Biochemist: The target is an SMP-30/gluconolactonase/LRE family protein from Mycobacterium: MFINGLAFTGEGPVGRSLLVTATLSSGLLAYAVAAPGAPSWAQARLVHTFDNGWPDGMLISPSGQAWVALTGADRIDVIDPGGECSAVLDLPAGSFPTNVCIGGAGLDELYVTAAGSQSLLRVRFDPSDPSDPSLL

The starting binder is a nanobody: QVQLVESGGGLVQAGGSLRLSCAASGSRFSVSSVGWYRQAPGKQRELVATITPFGRLGYADSVKGRFTISRDNAKNTVYLQMNSLKPEDTAVYYCRHTIYTIDGEDAYWGQGTQVTVSS

Modelled complex:
């Protein structure tokens, strides 16, 4: 198993989880992190199995979703805390995405490293209707 | 491809509450922002509330503190909780999904749901 991306899901009343991508087994795994002083690494819980592509870098959104770069599938999959894919962002064919991060002053931009095109991709999430600028 | 079904509108007394829903259906759900808009008779359609893919919220000044937008990703549904309703909130309310791609965006609108607030 090739482990690649990792992130903590934050601190909740039920404890913190460490999410990791298992690139070669197409998995998103969670390890429960016990309270300090007695860490016990139980068997990883399989959160999600990707249908294609190789999961690589990821980010955890402010709402707790995992945004996972799928290198072989040229897309980003958005995985809810319960392990369901709730949305996707398709990327150009041959982009070969490897990692993602949140950017912008309003935290409303997504940046993607695209190894296949040797480029940095950016998506800005604009909530307004472009034909109605009076509301922004 | 993407269909939006709005519900939850109706007639309510001033000071009351309603919860609007906008359920998305169709093929695989794309990353999107959602906005609630409203249009009163004789007025331009105005943006009321927004939620972005990373959860940034926006509200028109006229509804701040009274309306709350939220998103249930498991149900592909966005809600507008409207509290302390006033007669001036009377309008047809529309949801709008902005679907993002790397090359641009597409917008989809619901058919609208009527909200009527009686004094």
């Amino acid at each position: 198993m090739f482990i690649n991306g990792l992130a903590f899901t934050g601190e909740g009343p039920v404890g913190r989880s460490l999410l990791v991508t298992a690139t070669l087994s197409s998995g998103l795994l969670a390890y429960a992190v016990a309270a300090p002083g007695a860490p016990s690494w139980a068997q990883a819980r399989l959160v999600h199995t990707f249908d294609n592509g190789w999961p690589d870098g990821m980010l955890i959104s402010p709402s707790g979703q995992a945004w996972v770069a799928l290198t072989g599938a040229d897309r980003i999959d958005v995985i809810d805390p319960g392990g369901e894919c709730s949305a996707v962002l398709d990327l150009p064919a041959g982009s070969f995405p490897t990692n993602v991060c949140i950017g912008g002053a309003g935290l409303d931009e997504l940046y993607v490293t695209a190894a296949g095109s040797q480029s940095l991709l950016r998506v800005r999430f604009d909530p307004s209707d472009p034909s109605d600028p009076s509301l922004l | 491809q993407v269909q939006l079904v709005e519900s939850g509108g109706g007639l309510v007394q001033a000071g009351g509450s309603l919860r609007l829903s906008c359920a998305a259906s169709g093929s695989r759900f794309s990353v999107s922002s959602v906005g609630w808009y409203r249009q009163a008779p004789g007025k331009q359609r105005e943006l009321v509330a927004t939620i972005t893919p990373f959860g940034r919220l926006g509200y028109a000044d006229s509804v701040k503190g009274r309306f709350t937008i939220s998103r249930d990703n498991a149900k592909n549904t966005v809600y507008l909780q409207m509290n302390s309703l006033k007669p001036e909130d009377t309008a047809v309310y529309y949801c709008r999904h902005t679907i993002y791609t790397i090359d641009g965006e597409d917008a989809y609108w619901g058919q609208g749901t009527q909200v009527t607030v009686s004094s």

With each chain numbered sequentially, rather than by antibody convention, how does the binder sit?

Structural biologist: All the structures and outcomes here are computed predictions, untested by experiment. The binder's CDR1 pairs its backbone with target Val88. In CDR2, Pro53 and Phe54 rest against target Trp67 and Phe125. In CDR3, Tyr100 meets target Phe125 and Asp126, while Arg96 forms a salt bridge with target Asp129.

Biochemist: Call the best design so far the template. Binder Phe29 leans on target Ser86 and makes a backbone hydrogen bond with Val88. Is F29G favourable or unfavourable for binding?

Structural biologist: Favourable, by prediction, so it enters the template. Glycine keeps the backbone bond, and binder Asn73 now meets target Ser86. The aromatic ring seems dispensable, though the contacts don't explain the gain.

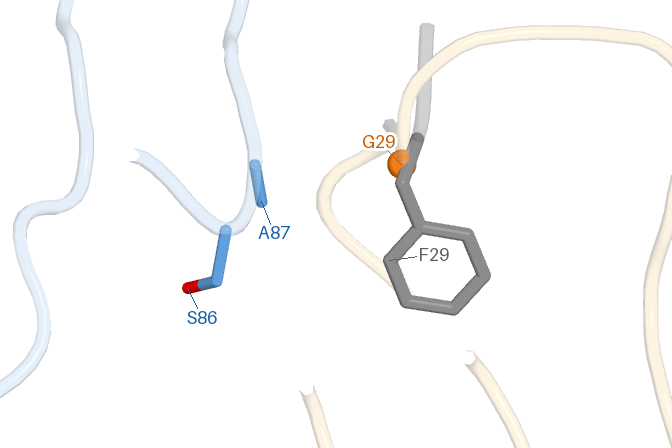
F29G beside target Ser86 and Ala87, with the old side chain gray, the new one orange and target residues blue. The close-ups each come from a single predicted structure, whose polar contacts are dashed; the discussion ignores those that don't recur across predictions.

Biochemist: Binder Ser30 grazes target Ala87 and Val88. Judge the S30D variant: does binding drop?

Structural biologist: No, it is predicted to hold steady, and the template stays. Aspartate is equally peripheral, which may explain the indifference, although binder Val31 loses its backbone bond to target Val88.

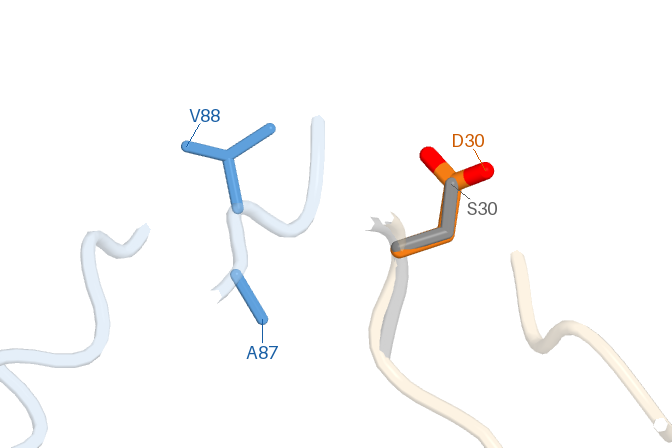
S30D beside target Ala87 and Val88.

Biochemist: Ser33, in CDR1, lies against target Pro127. What happens to binding with S33D?

Structural biologist: It likely goes far down in the model. The binder shifts, losing contacts with target Pro62, Val123 and Pro127. The new aspartate only brushes target Asp126, and their like charges may repel.

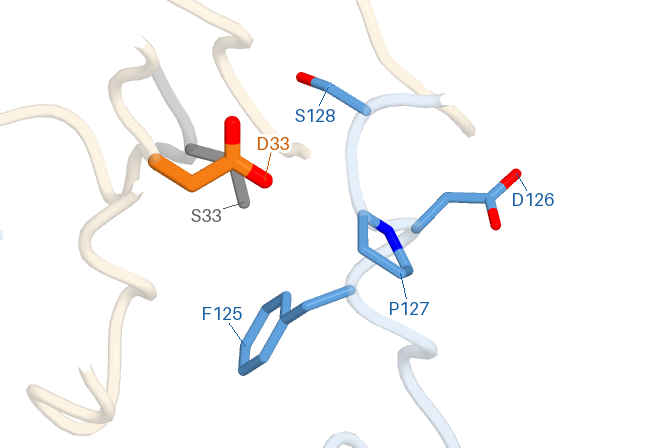
S33D with target Phe125, Asp126, Pro127 and Ser128.

Biochemist: Binder Phe54 nestles among target Ser61, Pro62, Trp67, Ile102, Leu110 and Phe125. Which direction does binding move with F54H?

Structural biologist: Sharply downward, the prediction says, and no reliable placement emerges. A smaller, more polar ring probably suits this largely hydrophobic pocket poorly.

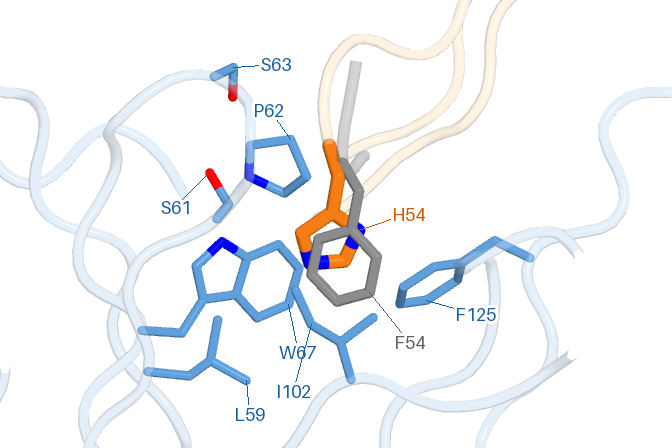
F54H overlaid on the template's pose, near target Trp67, Ile102 and Phe125.

Biochemist: Binder Pro53 presses against target Trp67 and Phe125. What does P53I do?

Structural biologist: It greatly weakens predicted binding, leaving the docking uncertain. Isoleucine is hydrophobic too, so proline's compact shape or its restraint on the loop may be what matters.

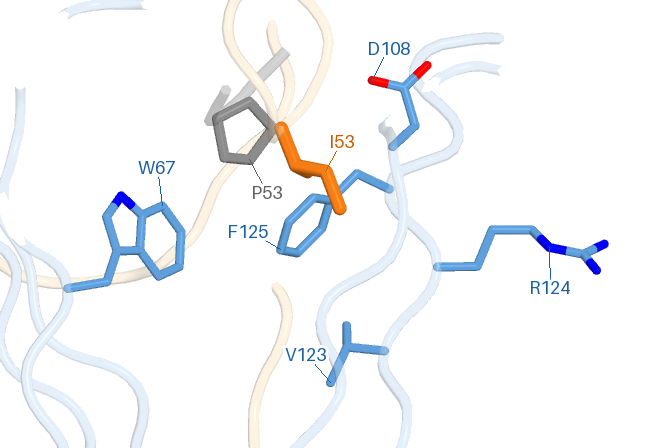
P53I overlaid on the template's pose, near target Trp67 and Phe125.

Biochemist: Back to binder Phe54, in its pocket by target Trp67 and Phe125. Is F54V deleterious?

Structural biologist: Yes, deleterious as modelled. Valine gains backbone hydrogen bonds to target Ser63 but no longer reaches Leu110 or Phe125, and binder Val31 loses its backbone bond. Valine probably underfills the pocket.

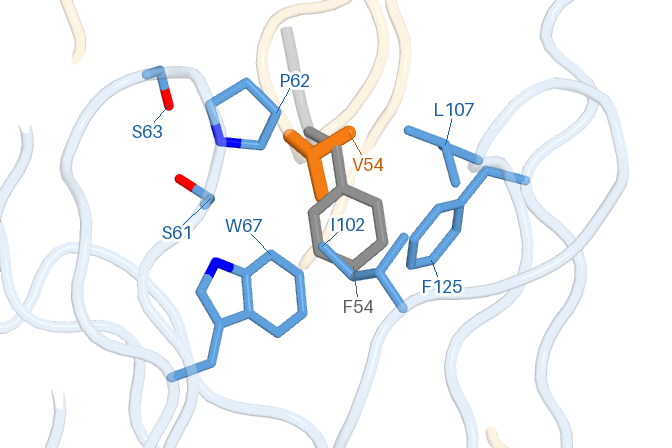
F54V with target Ser63, Trp67, Ile102 and Phe125.

Biochemist: Arg56, in CDR2, forms a salt bridge with target Asp108 and a hydrogen bond to the Gly106 backbone. Is R56V favourable or unfavourable?

Structural biologist: Predicted favourable, and it joins the template. Valine only skims target Gly106 and Leu107. Binder Phe54 gains backbone hydrogen bonds to target Ser63 and trades Pro62 for Glu109, while binder Val31 loses its backbone bond. Perhaps the shorter side chain lets CDR2 settle, outweighing the lost salt bridge.

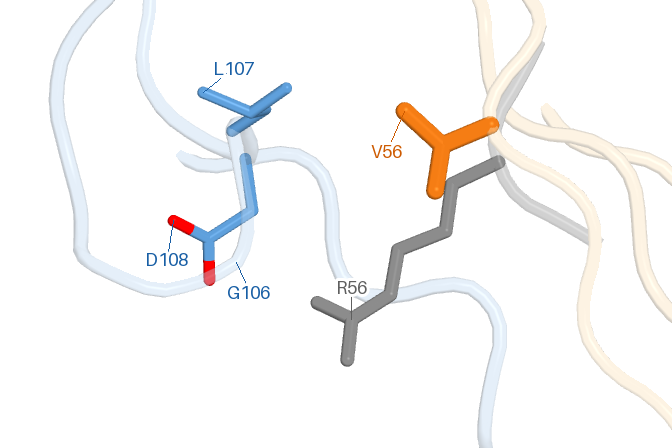
R56V beside target Gly106, Leu107 and Asp108.

Biochemist: Binder Tyr100 covers target Val123 and Phe125 and hydrogen-bonds to the Asp126 backbone. Judge Y100N: does binding drop?

Structural biologist: Yes, predicted binding drops steeply, with no dependable pose. Asparagine can hydrogen-bond, but presumably lacks the ring's reach and nonpolar surface.

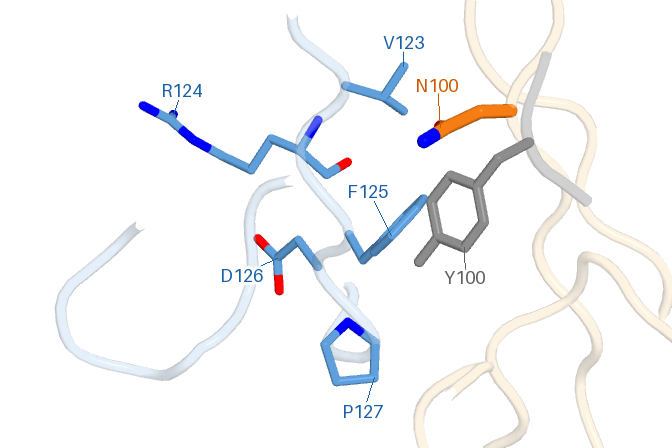
Y100N overlaid on the template's pose, near target Val123, Phe125 and Asp126.

Biochemist: Binder Phe54 fills the pocket, and binder Arg96 pairs with target Asp129. What happens with F54T and R96F together?

Structural biologist: Binding is expected to go far down, and the binder cannot be placed with confidence. Earlier variants make losing Phe54 a plausible cause, but the two edits aren't separated.

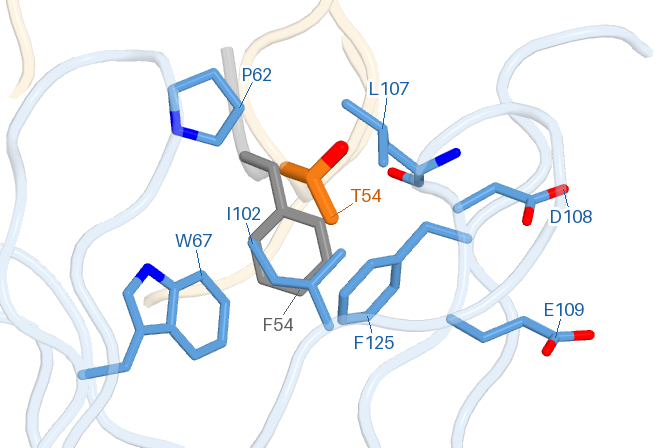
F54T overlaid on the template's pose, near target Trp67, Ile102 and Phe125.

Biochemist: Binder Ser30 grazes target Ala87, and Thr52 in CDR2 rests on target Pro127. Which direction does binding move with S30K plus T52N?

Structural biologist: Upward in the model, and the template takes both. Lys30 stays peripheral, while Asn52 hydrogen-bonds to the backbone of target Leu107, against which binder Val56 now settles. Binder Ser33 and Arg96 lose their packing with target Pro127 and Asp129, respectively. The new bond may anchor CDR2, but neither edit can be credited alone.

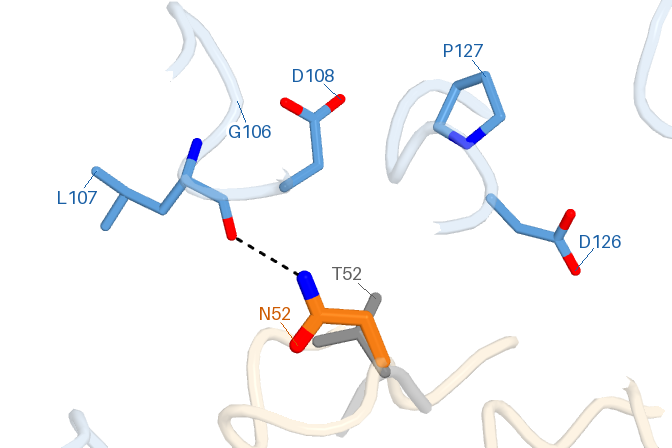
T52N with target Leu107, Asp108 and Pro127.

Biochemist: Binder Val34 has no lasting target contact, while Thr98 in CDR3 touches and hydrogen-bonds to target Asp126. What do V34N and T98V do together?

Structural biologist: Nothing notable; computed binding holds steady, so neither is kept. Asn34 stays off the target and Val98 loses the bond, just brushing target Pro127. Binder Arg96 may compensate through new contacts with target Pro127 and Asp129.

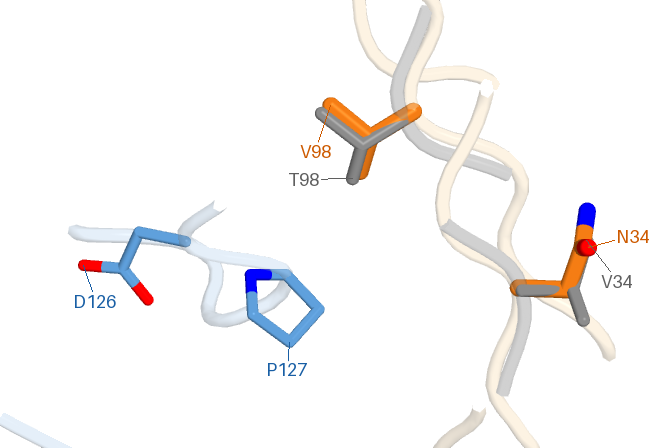
T98V and V34N, with target Asp126 and Pro127.

Biochemist: Binder Phe54 now also touches target Leu59 and Leu107. Is F54Y deleterious?

Structural biologist: Yes, severely so by prediction, and no convincing pose remains. Tyrosine adds only a hydroxyl, so the pocket probably lacks room or a partner for it.

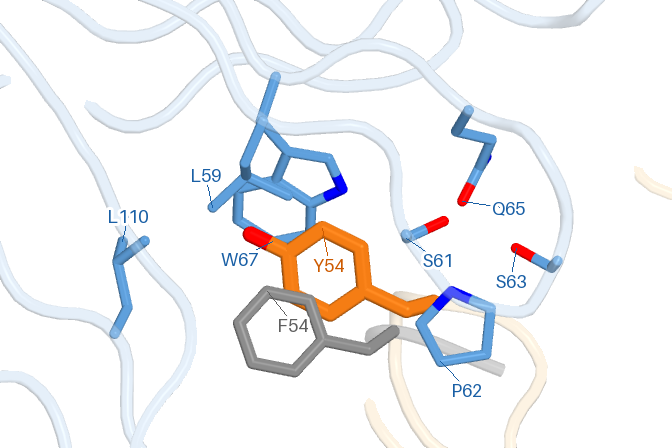
F54Y overlaid on the template's pose, near target Leu59, Trp67 and Leu110.

Biochemist: Take binder Thr98 again, bonded to target Asp126. Is T98V alone favourable or unfavourable?

Structural biologist: Neither; it looks neutral in the model. Valine rests on target Pro127, whose backbone gains a hydrogen bond from binder Arg96, while binder Val56 leaves target Leu107. These exchanges may cancel.

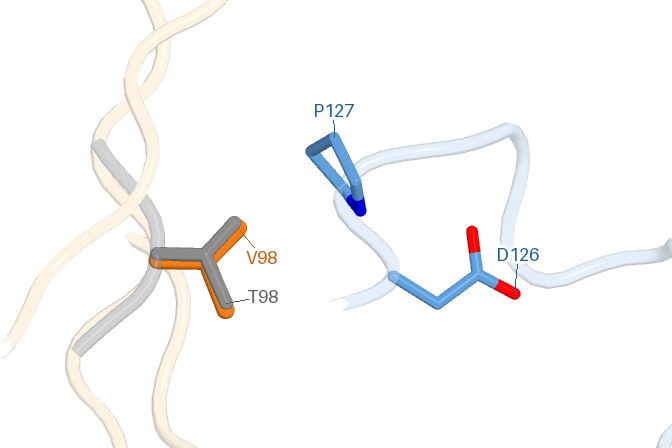
T98V beside target Asp126 and Pro127.

Biochemist: Leu57, in CDR2, makes no consistent target contact. Judge L57P: does binding drop?

Structural biologist: No, it is expected to hold. Proline also stays clear, which probably explains the tolerance. Binder Ser33 picks up target Pro127 and binder Val56 meets target Pro62, without evident benefit.

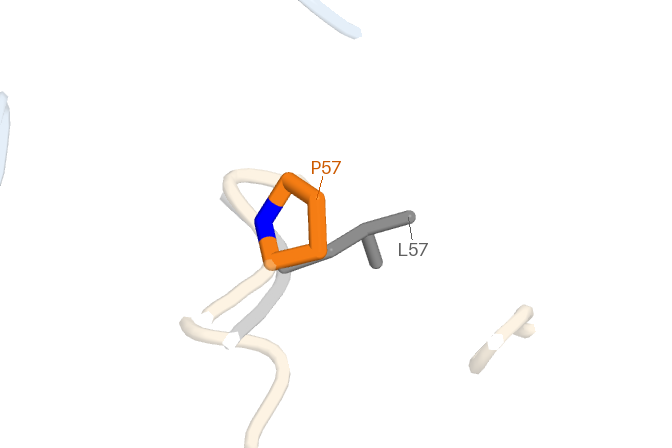
L57P, with no target residue near enough to draw.

Biochemist: Ser32, in CDR1, also lacks a regular partner on the target. What happens with S32T?

Structural biologist: Modelled binding likely stays put. Threonine finds no partner either, so its extra methyl seems to add little.

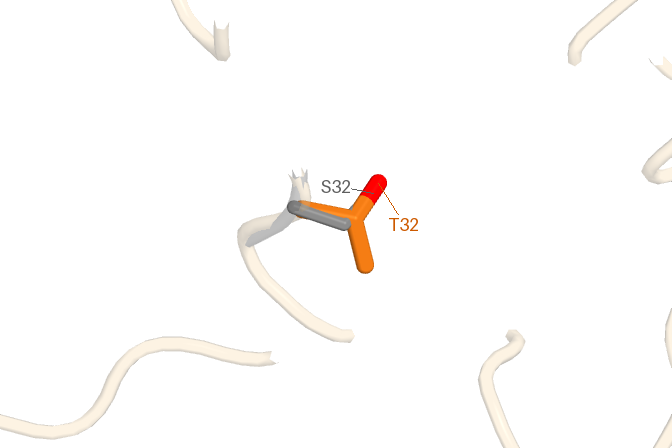
S32T, with no target residue near enough to draw.

Biochemist: Which direction does binding move when S32T and L57P, both at noncontacting positions, are combined?

Structural biologist: Nowhere; the prediction stays flat. Neither residue engages the target. Binder Tyr37 gains a hydrogen bond to the target's Pro127 backbone and binder Val56 touches target Pro62, apparently to little effect.

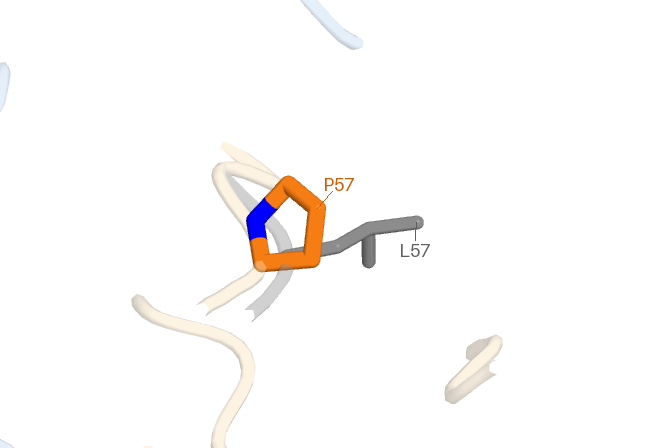
L57P in the combined variant, with no target residue near enough to draw.

Biochemist: Gly58, in CDR2, just reaches target Ser128. What does G58N do?

Structural biologist: Nothing notable to predicted binding. Asparagine makes no stable contact, suggesting that the glancing touch matters little.

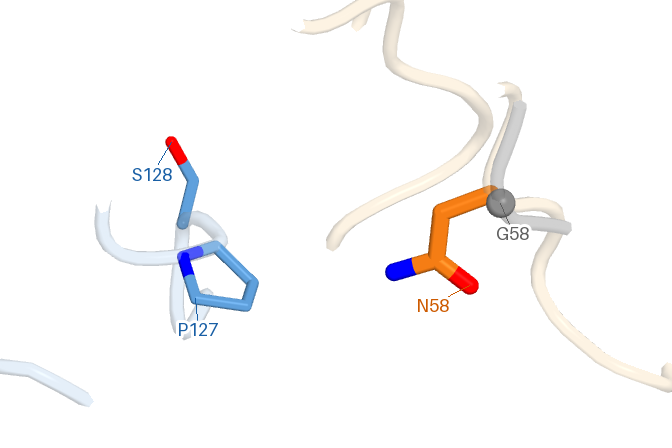
G58N with target Pro127 and Ser128.

Biochemist: Binder Gly29 shares a backbone bond with target Val88, and Tyr59 in CDR2 brushes target Pro130. Is G29R with Y59L deleterious?

Structural biologist: No, it is neutral as computed, and the template stays. Arg29 keeps the bond and touches target Ser86, while Leu59 sits clear. A backbone bond needs no particular side chain, which may be why both glycine and arginine fit.

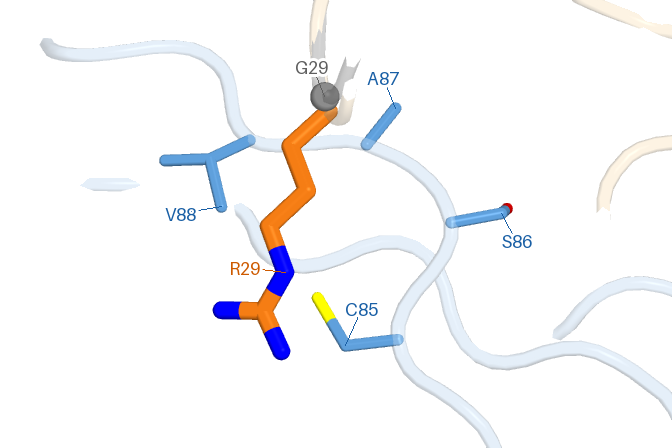
G29R beside target Cys85, Ser86, Ala87 and Val88.

Biochemist: Which design comes out best overall?

Structural biologist: The one carrying F29G, S30K, T52N and R56V. Its interface is confidently modelled, and it is predicted to bind far better than the start: QVQLVESGGGLVQAGGSLRLSCAASGSRGKVSSVGWYRQAPGKQRELVATINPFGVLGYADSVKGRFTISRDNAKNTVYLQMNSLKPEDTAVYYCRHTIYTIDGEDAYWGQGTQVTVSS

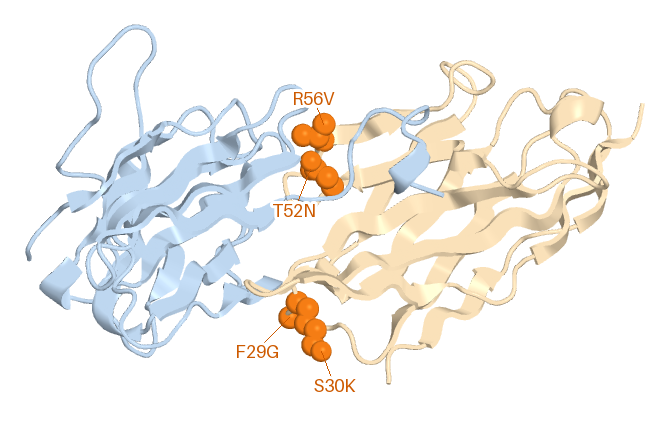
The final complex, with the target pale blue, the binder pale orange and side chains that differ from the start as orange spheres.

Biochemist: So what does this target want from a binder?

Structural biologist: The predictions favour closely fitted hydrophobic side chains around target Trp67 and Phe125: phenylalanine at binder position 54, proline at 53 and tyrosine at 100, which also bonds to target Asp126. Binder Val31 and Ile102 extend that nonpolar surface, though no variant probes them.

Around this core, they favour a backbone bond from position 29 to target Val88, valine over arginine at 56, and Asn52, bonded to target Leu107, in combination with Lys30. Binder positions 32, 57, 58 and 98 accept the edits tried without gain. The predictions argue against aspartate at 33 near target Asp126, isoleucine at 53, a short polar residue at 100, and anything smaller or more polar than phenylalanine at 54, even tyrosine.